User: The target is a bacterial thioredoxin-like fold domain-containing protein.

Target sequence: MSKVKVEFINTCSCCEEYGRIIRSVASGHGDKVEVKIYIAGKDFDYLKKYGPVTRGTMIINGEKRLDTLSREIIEKAVTDALARSGD

Starting nanobody, numbered sequentially: QVQLVETGGGLVQAGGSLRLSCATSGFISSESFEGWYRQAPGKERELVASIIFGRVLLYADSVKGRFTISRDNAKNTISLEMNSLKPDDTAVYYCNIYDLSDSGRQNWGQGTQVTVSS

Computed backbone of the complex, before any changes:
């Protein structure tokens, strides 16, 4: 069973809420979703992998990028990714 | 390896202004992160303002609307303009650079003291 990997690049304190939402949504799916949070100015590893971002950015399975976020968008992105891993 | 020297700190009354400058000794690529950080006594160093690949990335909530970060590529300097200063802004201020072309290493300078009296 493959896990959905959700990464979030936190670019400001206003984006911290989205990190919390992502962890909350992920916890609702048990061990099927794993979460990694990068904090701009503290963690730099994401720059070589994903390049620069200027907004809080969610990345699914290293490929799909979302930089316009809400609880609804996060929930749908995770659910869609889980459905595709079932294919 | 880029050398960093912070200047512009000092003693200022609350409500006053200061401009900090960070002089770099070498060329910095267009693929870099530049940040101003501060550390108050007994606290951890915190990011105050930053630029990513030449564009402003963030300001800490505590300084939003009061501080402005900028980069002058011709002078190889990174500046922090600080207005409406508060006693809580009292700290040693550091600049730092993470440069993808230089293996991503960070080098801290000595910092510059900012003291805001009430």
């Amino acid at each position: 069973m493959s896990k959905v990997k959700v990464e979030f690049i936190n670019t400001c304190s206003c984006c911290e809420e989205y990190g919390r939402i992502i962890r909350s949504v992920a916890s609702g799916h048990g061990d099927k979703v794993e979460v990694k949070i990068y904090i701009a100015g503290k963690d730099f590893d994401y720059l070589k992998k994903y390049g620069p971002v200027t907004r809080g950015t969610m990345i699914i399975n290293g490929e799909k990028r979302l930089d316009t976020l809400s609880r609804e968008i996060i929930e749908k992105a995770v659910t869609d990714a889980l459905a595709r891993s079932g294919d | 390896q880029v050398q960093l020297v912070e200047t512009g700190g000092g003693l200022v009354q609350a409500g006053g202004s200061l401009r900090l400058s960070c002089a770099t000794s070498g060329f910095i690529s267009s693929e870099s992160f530049e940040g101003w950080y501060r550390q108050a006594p007994g606290k951890e160093r915190e990011l105050v303002a930053s630029i990513i690949f030449g564009r402003v990335l963030l300001y800490a909530d505590s300084v939003k609307g009061r501080f402005t970060i900028s980069r002058d590529n011709a002078k190889n300097t990174i500046s922090l303009e600080m207005n409406s200063l508060k006693p809580d802004d009292t700290a040693v201020y550091y600049c730092n650079i993470y440069d993808l072309s230089d293996s991503g290493r960070q080098n801290w300078g000595q910092g510059t003291q900012v003291t805001v009296s009430s």

Reply: Every structure here, and every gain, loss or tie, is computed rather than measured.

User: What does Phe33Ile + Tyr98Phe, in the binder's CDR1 and CDR3, do?

Reply: Predicted affinity decreases, so the start remains the working design. There, Phe33 rests against the target's Gly41 and Phe44, and Tyr98 against its Phe44 and Leu47. The variant has no reliable pose, and either the missing ring at 33 or the missing hydroxyl at 98 could be responsible.

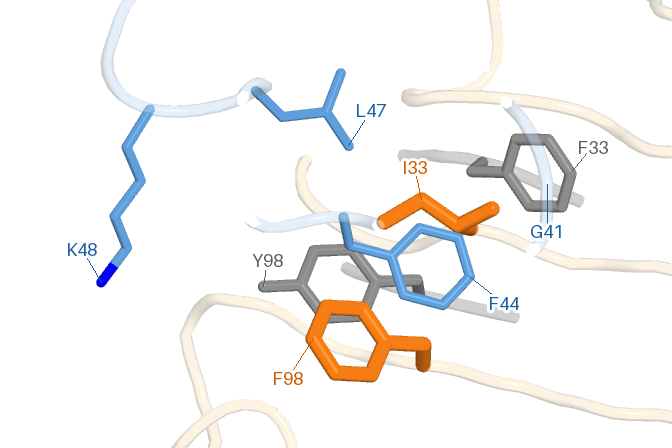
Phe33Ile + Tyr98Phe near target Gly41, Phe44, Leu47 and Lys48, with old side chains gray, new ones orange and target residues blue. The close-ups each come from a single predicted structure, whose polar contacts are dashed; the discussion ignores those that don't recur across predictions.

User: What about Tyr98Thr?

Reply: Predicted binding is much stronger, and this becomes the working design. Threonine keeps the contact with target Phe44 but gives up Leu47, and the pose shifts. Binder Tyr37, Phe53 and Val56 gain packing against target Gly41, Leu47 and Pro52, respectively. Binder Leu57 loses its packing on Thr11 and Thr54, and Asp61 its hydrogen bond to Ser13. The smaller residue may let the nanobody settle more favorably.

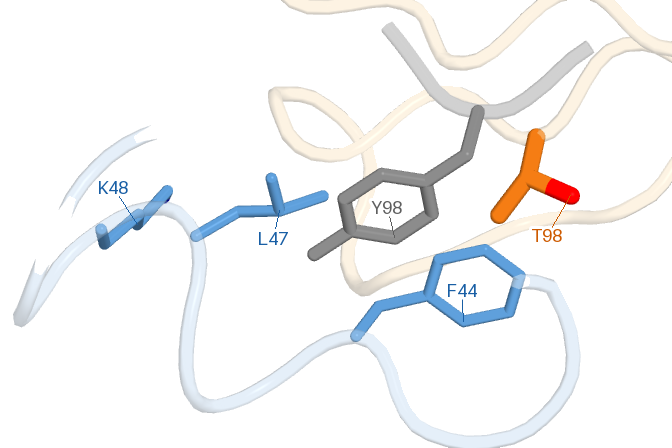
Tyr98Thr beside target Phe44, Leu47 and Lys48.

User: And Glu31Leu + Leu100Ile, in CDR1 and CDR3?

Reply: Predicted affinity is about unchanged, and neither change is kept. Glu31 only grazes target Lys48, and leucine there finds no lasting partner. Ile100 preserves the packing on target Phe44 and Leu47, while a backbone hydrogen bond to Lys48 gives way to packing, possibly an even trade.

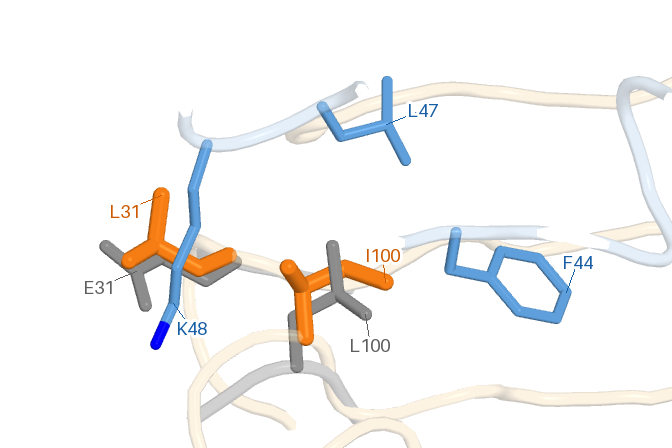
Leu100Ile and Glu31Leu near target Phe44, Leu47 and Lys48.

User: How does Leu57Met + Thr98Asp fare?

Reply: It scores far below the working design and cannot be placed with confidence. Leu57, in CDR2, only brushes target Thr54, whereas Thr98 lies against Phe44. Putting a charge beside that hydrophobic ring is plausibly costly, though the methionine may contribute.

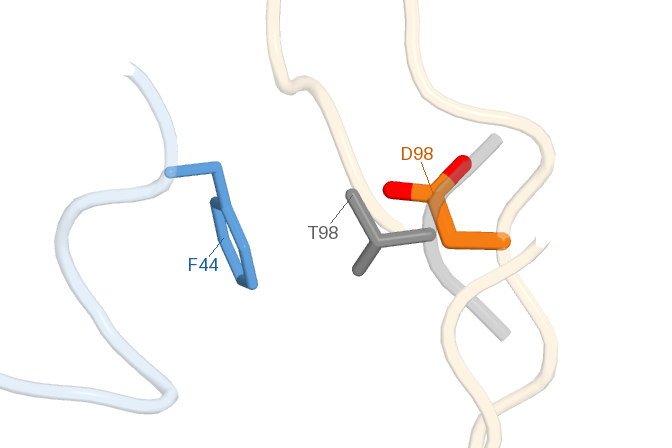
Thr98Asp by target Phe44, with the variant laid onto the earlier design's pose.

User: What happens with Phe33Leu + Phe53Glu + Leu58Val?

Reply: Predicted affinity decreases sharply, and no dependable pose emerges. Three packing residues change together: Phe33 against target Gly41 and Phe44, and, in CDR2, Phe53 against Leu47 and Pro52 and Leu58 against Thr11 and Thr54. Shrinking two and charging the other probably sacrifices hydrophobic contact, but their shares cannot be separated.

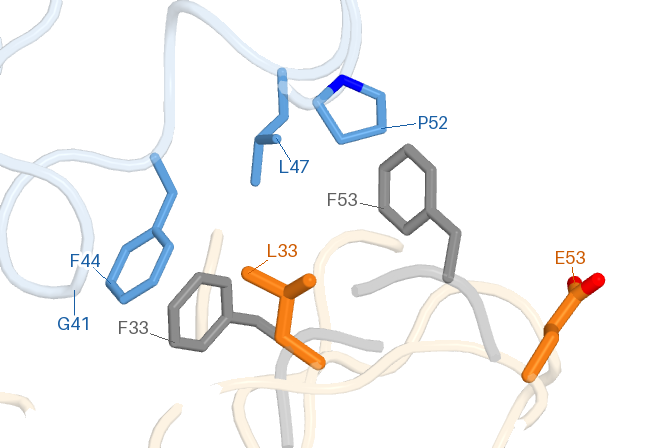
Phe33Leu and Phe53Glu near target Gly41, Phe44, Leu47 and Pro52, overlaid on the earlier design's pose.

User: And Thr98Phe?

Reply: Predicted binding is much weaker. Threonine's contact with target Phe44 gives way to an uncertain pose. Bulk alone is an incomplete explanation, since the starting design docks with the larger tyrosine. Both residues that give a pose here carry a hydroxyl, which may matter, although neither shows a hydrogen bond to the target.

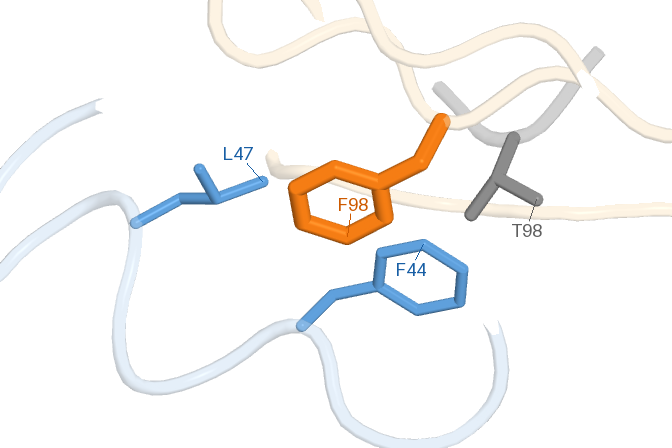
Thr98Phe beside target Phe44 and Leu47.

User: What does Leu57Phe + Leu58Phe do?

Reply: The variant scores far below the working design, with no trustworthy pose. Leu57 is peripheral, but Leu58 sits against target Thr11 and Thr54, where a rigid ring may fit poorly. Neither change is tested alone.

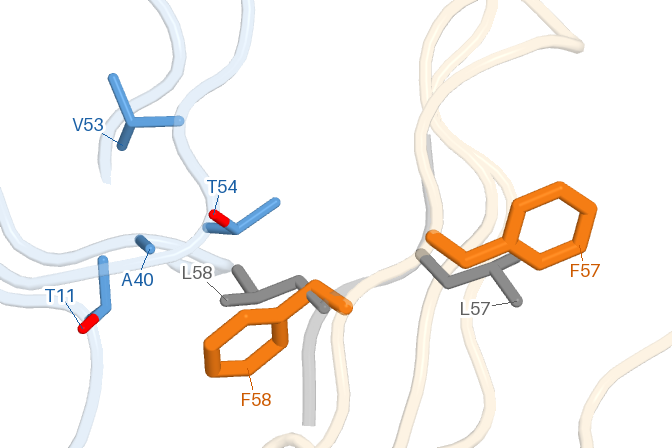
Leu58Phe and Leu57Phe near target Thr11, Ala40, Val53 and Thr54.

User: How about Phe33Leu + Val56Ile + Leu58Ile?

Reply: Predicted affinity decreases greatly, and the docking becomes uncertain. The original residues cover target Gly41 and Phe44 from position 33, Pro52 from 56, and Thr11 and Thr54 from 58. All three replacements are hydrophobic, so shape seems to matter as well. Tyr98Thr remains the only change carried forward.

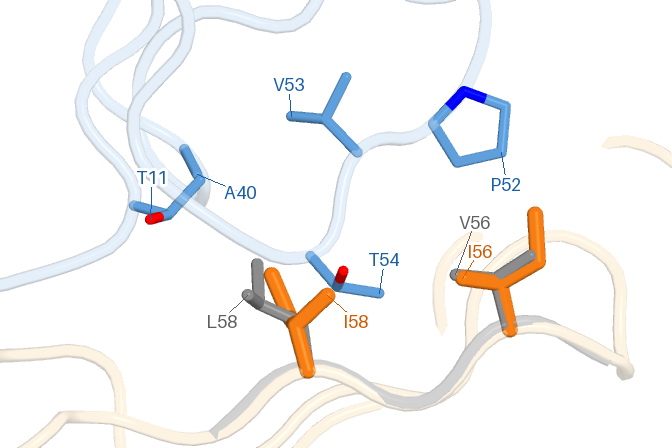
Leu58Ile and Val56Ile near target Thr11, Ala40, Pro52, Val53 and Thr54, overlaid on the earlier design's pose.

User: What comes of Tyr59His + Thr98Tyr + Leu100Ile?

Reply: Predicted binding is stronger, and all three enter the working design. Position 59, in CDR2, has no stable target contact with either residue. Tyr98 meets target Phe44 as threonine does, while Ile100 keeps Leu47 but loses Phe44 and the backbone hydrogen bond to Lys48. Elsewhere, binder Phe33 reaches target Leu47, and Arg105 in CDR3 lies against Phe44 and hydrogen-bonds to the Gly41 backbone.

Those additions may explain the gain, though no single change can be credited. The best residue at 98 apparently depends on the rest of the binder.

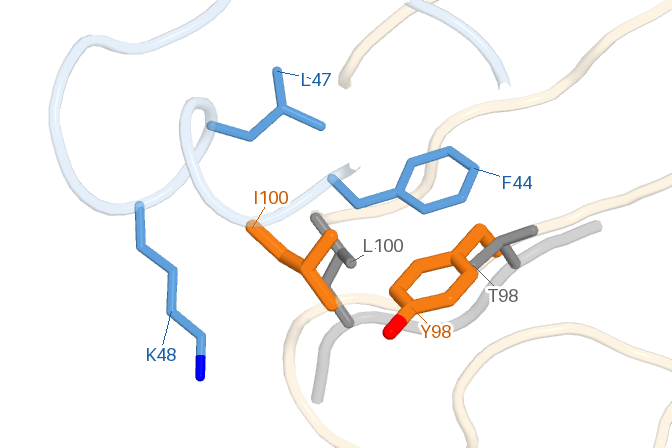
Leu100Ile and Thr98Tyr beside target Phe44, Leu47 and Lys48.

User: And Phe53Ile?

Reply: Predicted affinity decreases. Phenylalanine spans target Leu47 and Pro52, whereas isoleucine reaches only Pro52, and binder Phe33 also loses Leu47. The broad ring seems to cover this hydrophobic patch better, so it stays.

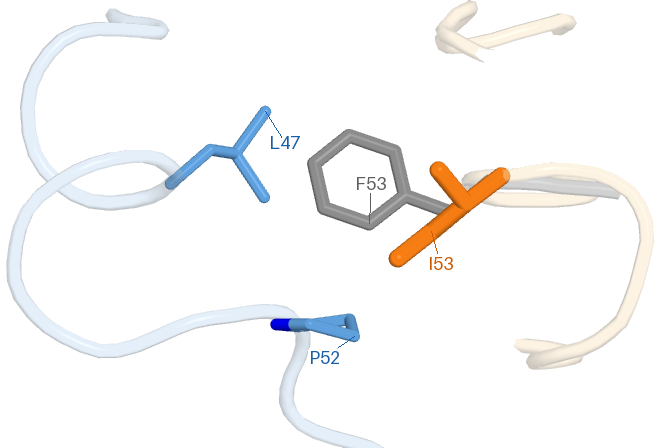
Phe53Ile beside target Leu47 and Pro52.

User: What does Ser32Asn + Leu57Ile do?

Reply: It scores level with the working design and is not adopted. Position 32, in CDR1, has no consistent target contact either way, and 57 loses its faint touch on Thr54. Binder Val56 picks up Thr54, and Asp61 hydrogen-bonds to Ser13 and the Cys14 backbone. Perhaps offsetting this, Arg105 loses its bond to Gly41, and the binder's own Leu47 leaves target Ala40.

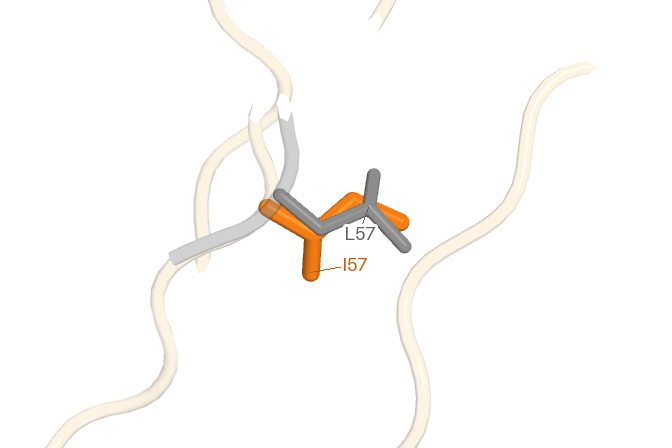
Leu57Ile, with no target residue close enough to be drawn.

User: What about Ile52Tyr + Arg105Ser, in CDR2 and CDR3?

Reply: Predicted binding is far weaker. Tyr52 keeps isoleucine's contact with target Pro52, adding Leu47 and a hydrogen bond to Tyr46. However, Ser105 loses arginine's hold on Gly41 and Phe44, although binder Gln106 now meets Phe44. Binder Phe33 and Phe53 both lose target Leu47, and binder Leu47 loses Ala40. Crowding by tyrosine, the loss of arginine, or both may outweigh the new bond.

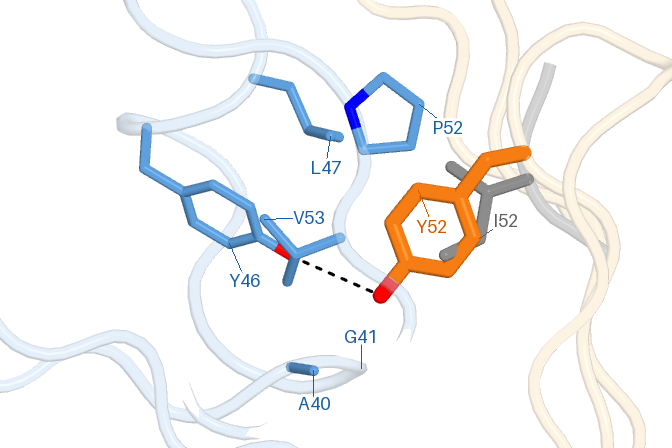
Ile52Tyr among target Ala40, Gly41, Tyr46, Leu47, Pro52 and Val53.

User: And Leu57Ile alone?

Reply: Predicted affinity holds about steady, so the working design stands. Isoleucine drops the marginal contact with target Thr54. Binder Asp61 gains a hydrogen bond to the Cys14 backbone, while binder Leu47 leaves Ala40. That exchange suggests position 57 contributes little directly.

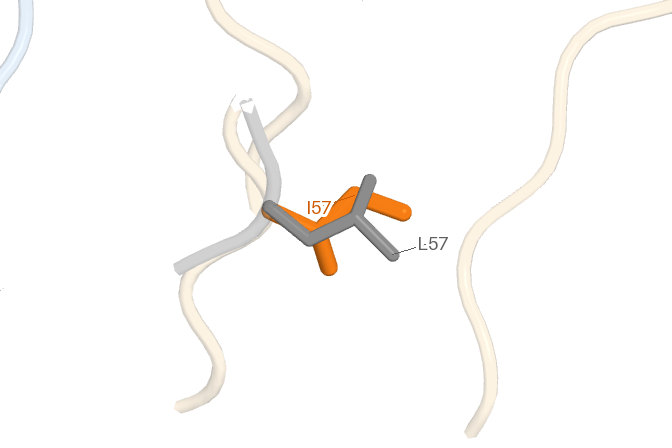
Leu57Ile, without any target residue near enough to show.

User: How does Phe33Val + Phe53Trp + Leu58Trp fare?

Reply: Predicted affinity decreases steeply, leaving no credible pose. Valine removes the ring touching target Gly41, Phe44 and Leu47. The tryptophans add bulk where Phe53 meets Leu47 and Pro52 and where Leu58 meets Thr11 and Thr54. A gap, crowding or both could be the cause.

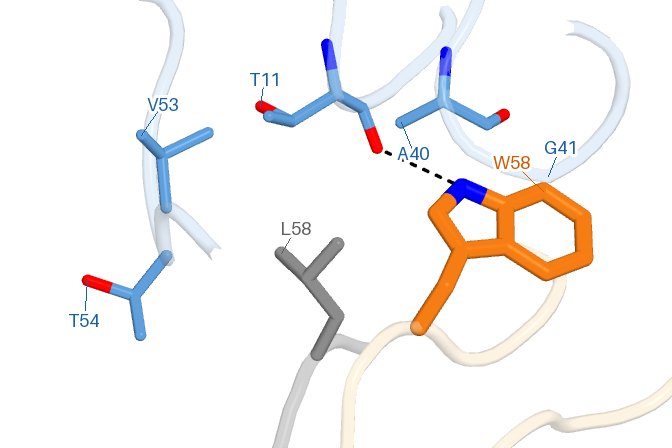
Leu58Trp near target Thr11, Ala40, Gly41, Val53 and Thr54.

User: What does Val56Ile do by itself?

Reply: Predicted binding is essentially the same, and valine stays. The larger side chain keeps target Pro52 and adds Thr54, but binder Asp61 loses Cys12 and Arg105 loses Gly41 and Phe44. This tolerance suggests that Phe33Leu or Leu58Ile drives the earlier three-change decline, although the background differs.

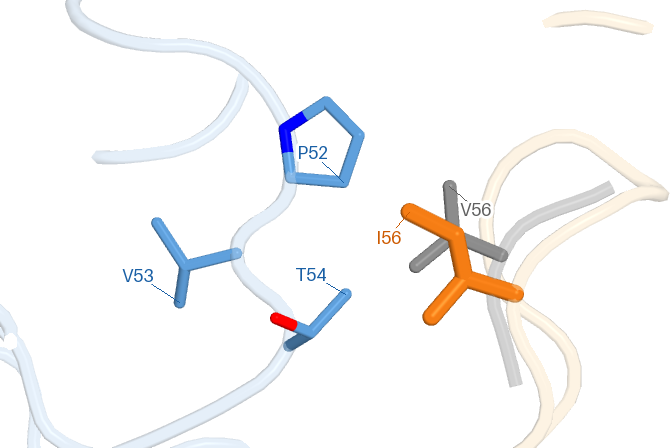
Val56Ile beside target Pro52, Val53 and Thr54.

User: And Leu57Ile + His59Tyr?

Reply: It scores above the working design, and both changes are kept. Ile57 gives up the light touch on target Thr54, while Tyr59 skims Cys12, where histidine has no steady partner. Binder Val56 gains Thr54, Asp61 bonds to the Cys14 backbone, and binder Leu47 leaves Ala40. Since Leu57Ile alone is neutral, restoring tyrosine probably supplies the gain, though its faint contact hardly explains it.

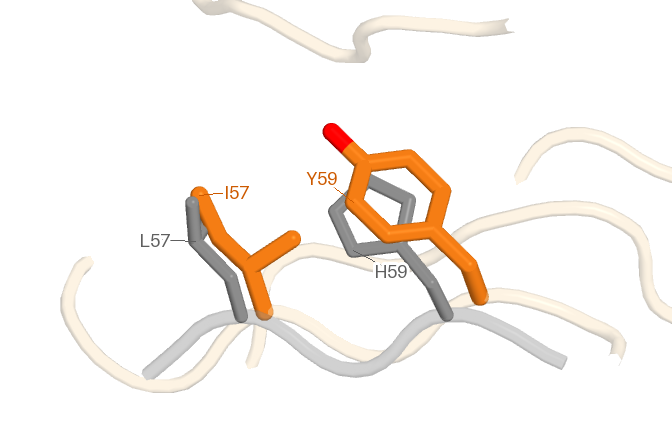
Leu57Ile and His59Tyr, with no target residue close enough to be drawn.

User: Which design is best overall?

Reply: That last variant. Its predicted binding is much stronger than the start's, with moderate confidence in the interface. Positions 59 and 98 are tyrosine again, so the net difference is only Leu57Ile + Leu100Ile. Each appears in neutral variants too, so their value may depend on context.

Final sequence: QVQLVETGGGLVQAGGSLRLSCATSGFISSESFEGWYRQAPGKERELVASIIFGRVILYADSVKGRFTISRDNAKNTISLEMNSLKPDDTAVYYCNIYDISDSGRQNWGQGTQVTVSS

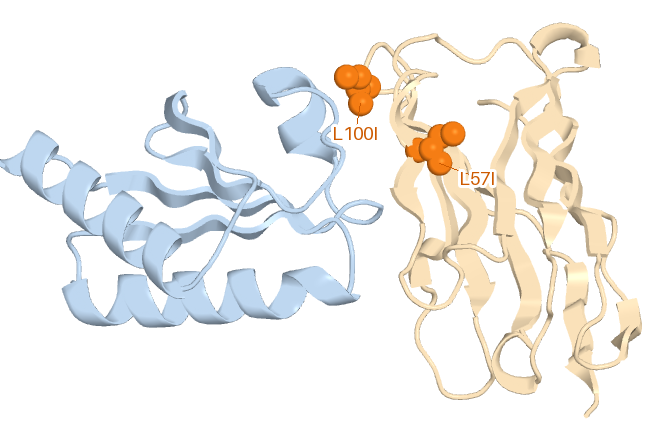
The whole final complex, with the target pale blue, the binder pale orange and side chains that differ from the start as orange spheres.

User: What does this target want from a binder?

Reply: The predictions favor well-fitted hydrophobic cover over its Gly41, Phe44, Leu47 and Pro52. On the binder, that means aromatic Phe33 and Phe53, aliphatic Ile52 and Ile100, valine or isoleucine at 56, and tyrosine or threonine at 98, depending on context. Arg105 adds packing against target Phe44, and Leu58 covers Thr11 and Thr54. Two framework residues supply hydrogen bonds: Tyr37 to the target's Gly41 backbone, and Asp61 to Ser13 and the Cys14 backbone. Tyrosine appears preferable to histidine at 59.

The clearest changes to avoid are Phe53Ile and phenylalanine at 98. Replacing Phe33 or Leu58, putting an acidic residue at 53 or 98, and pairing Ile52Tyr with Arg105Ser also accompany weaker predicted binding, though that evidence comes only from combined changes.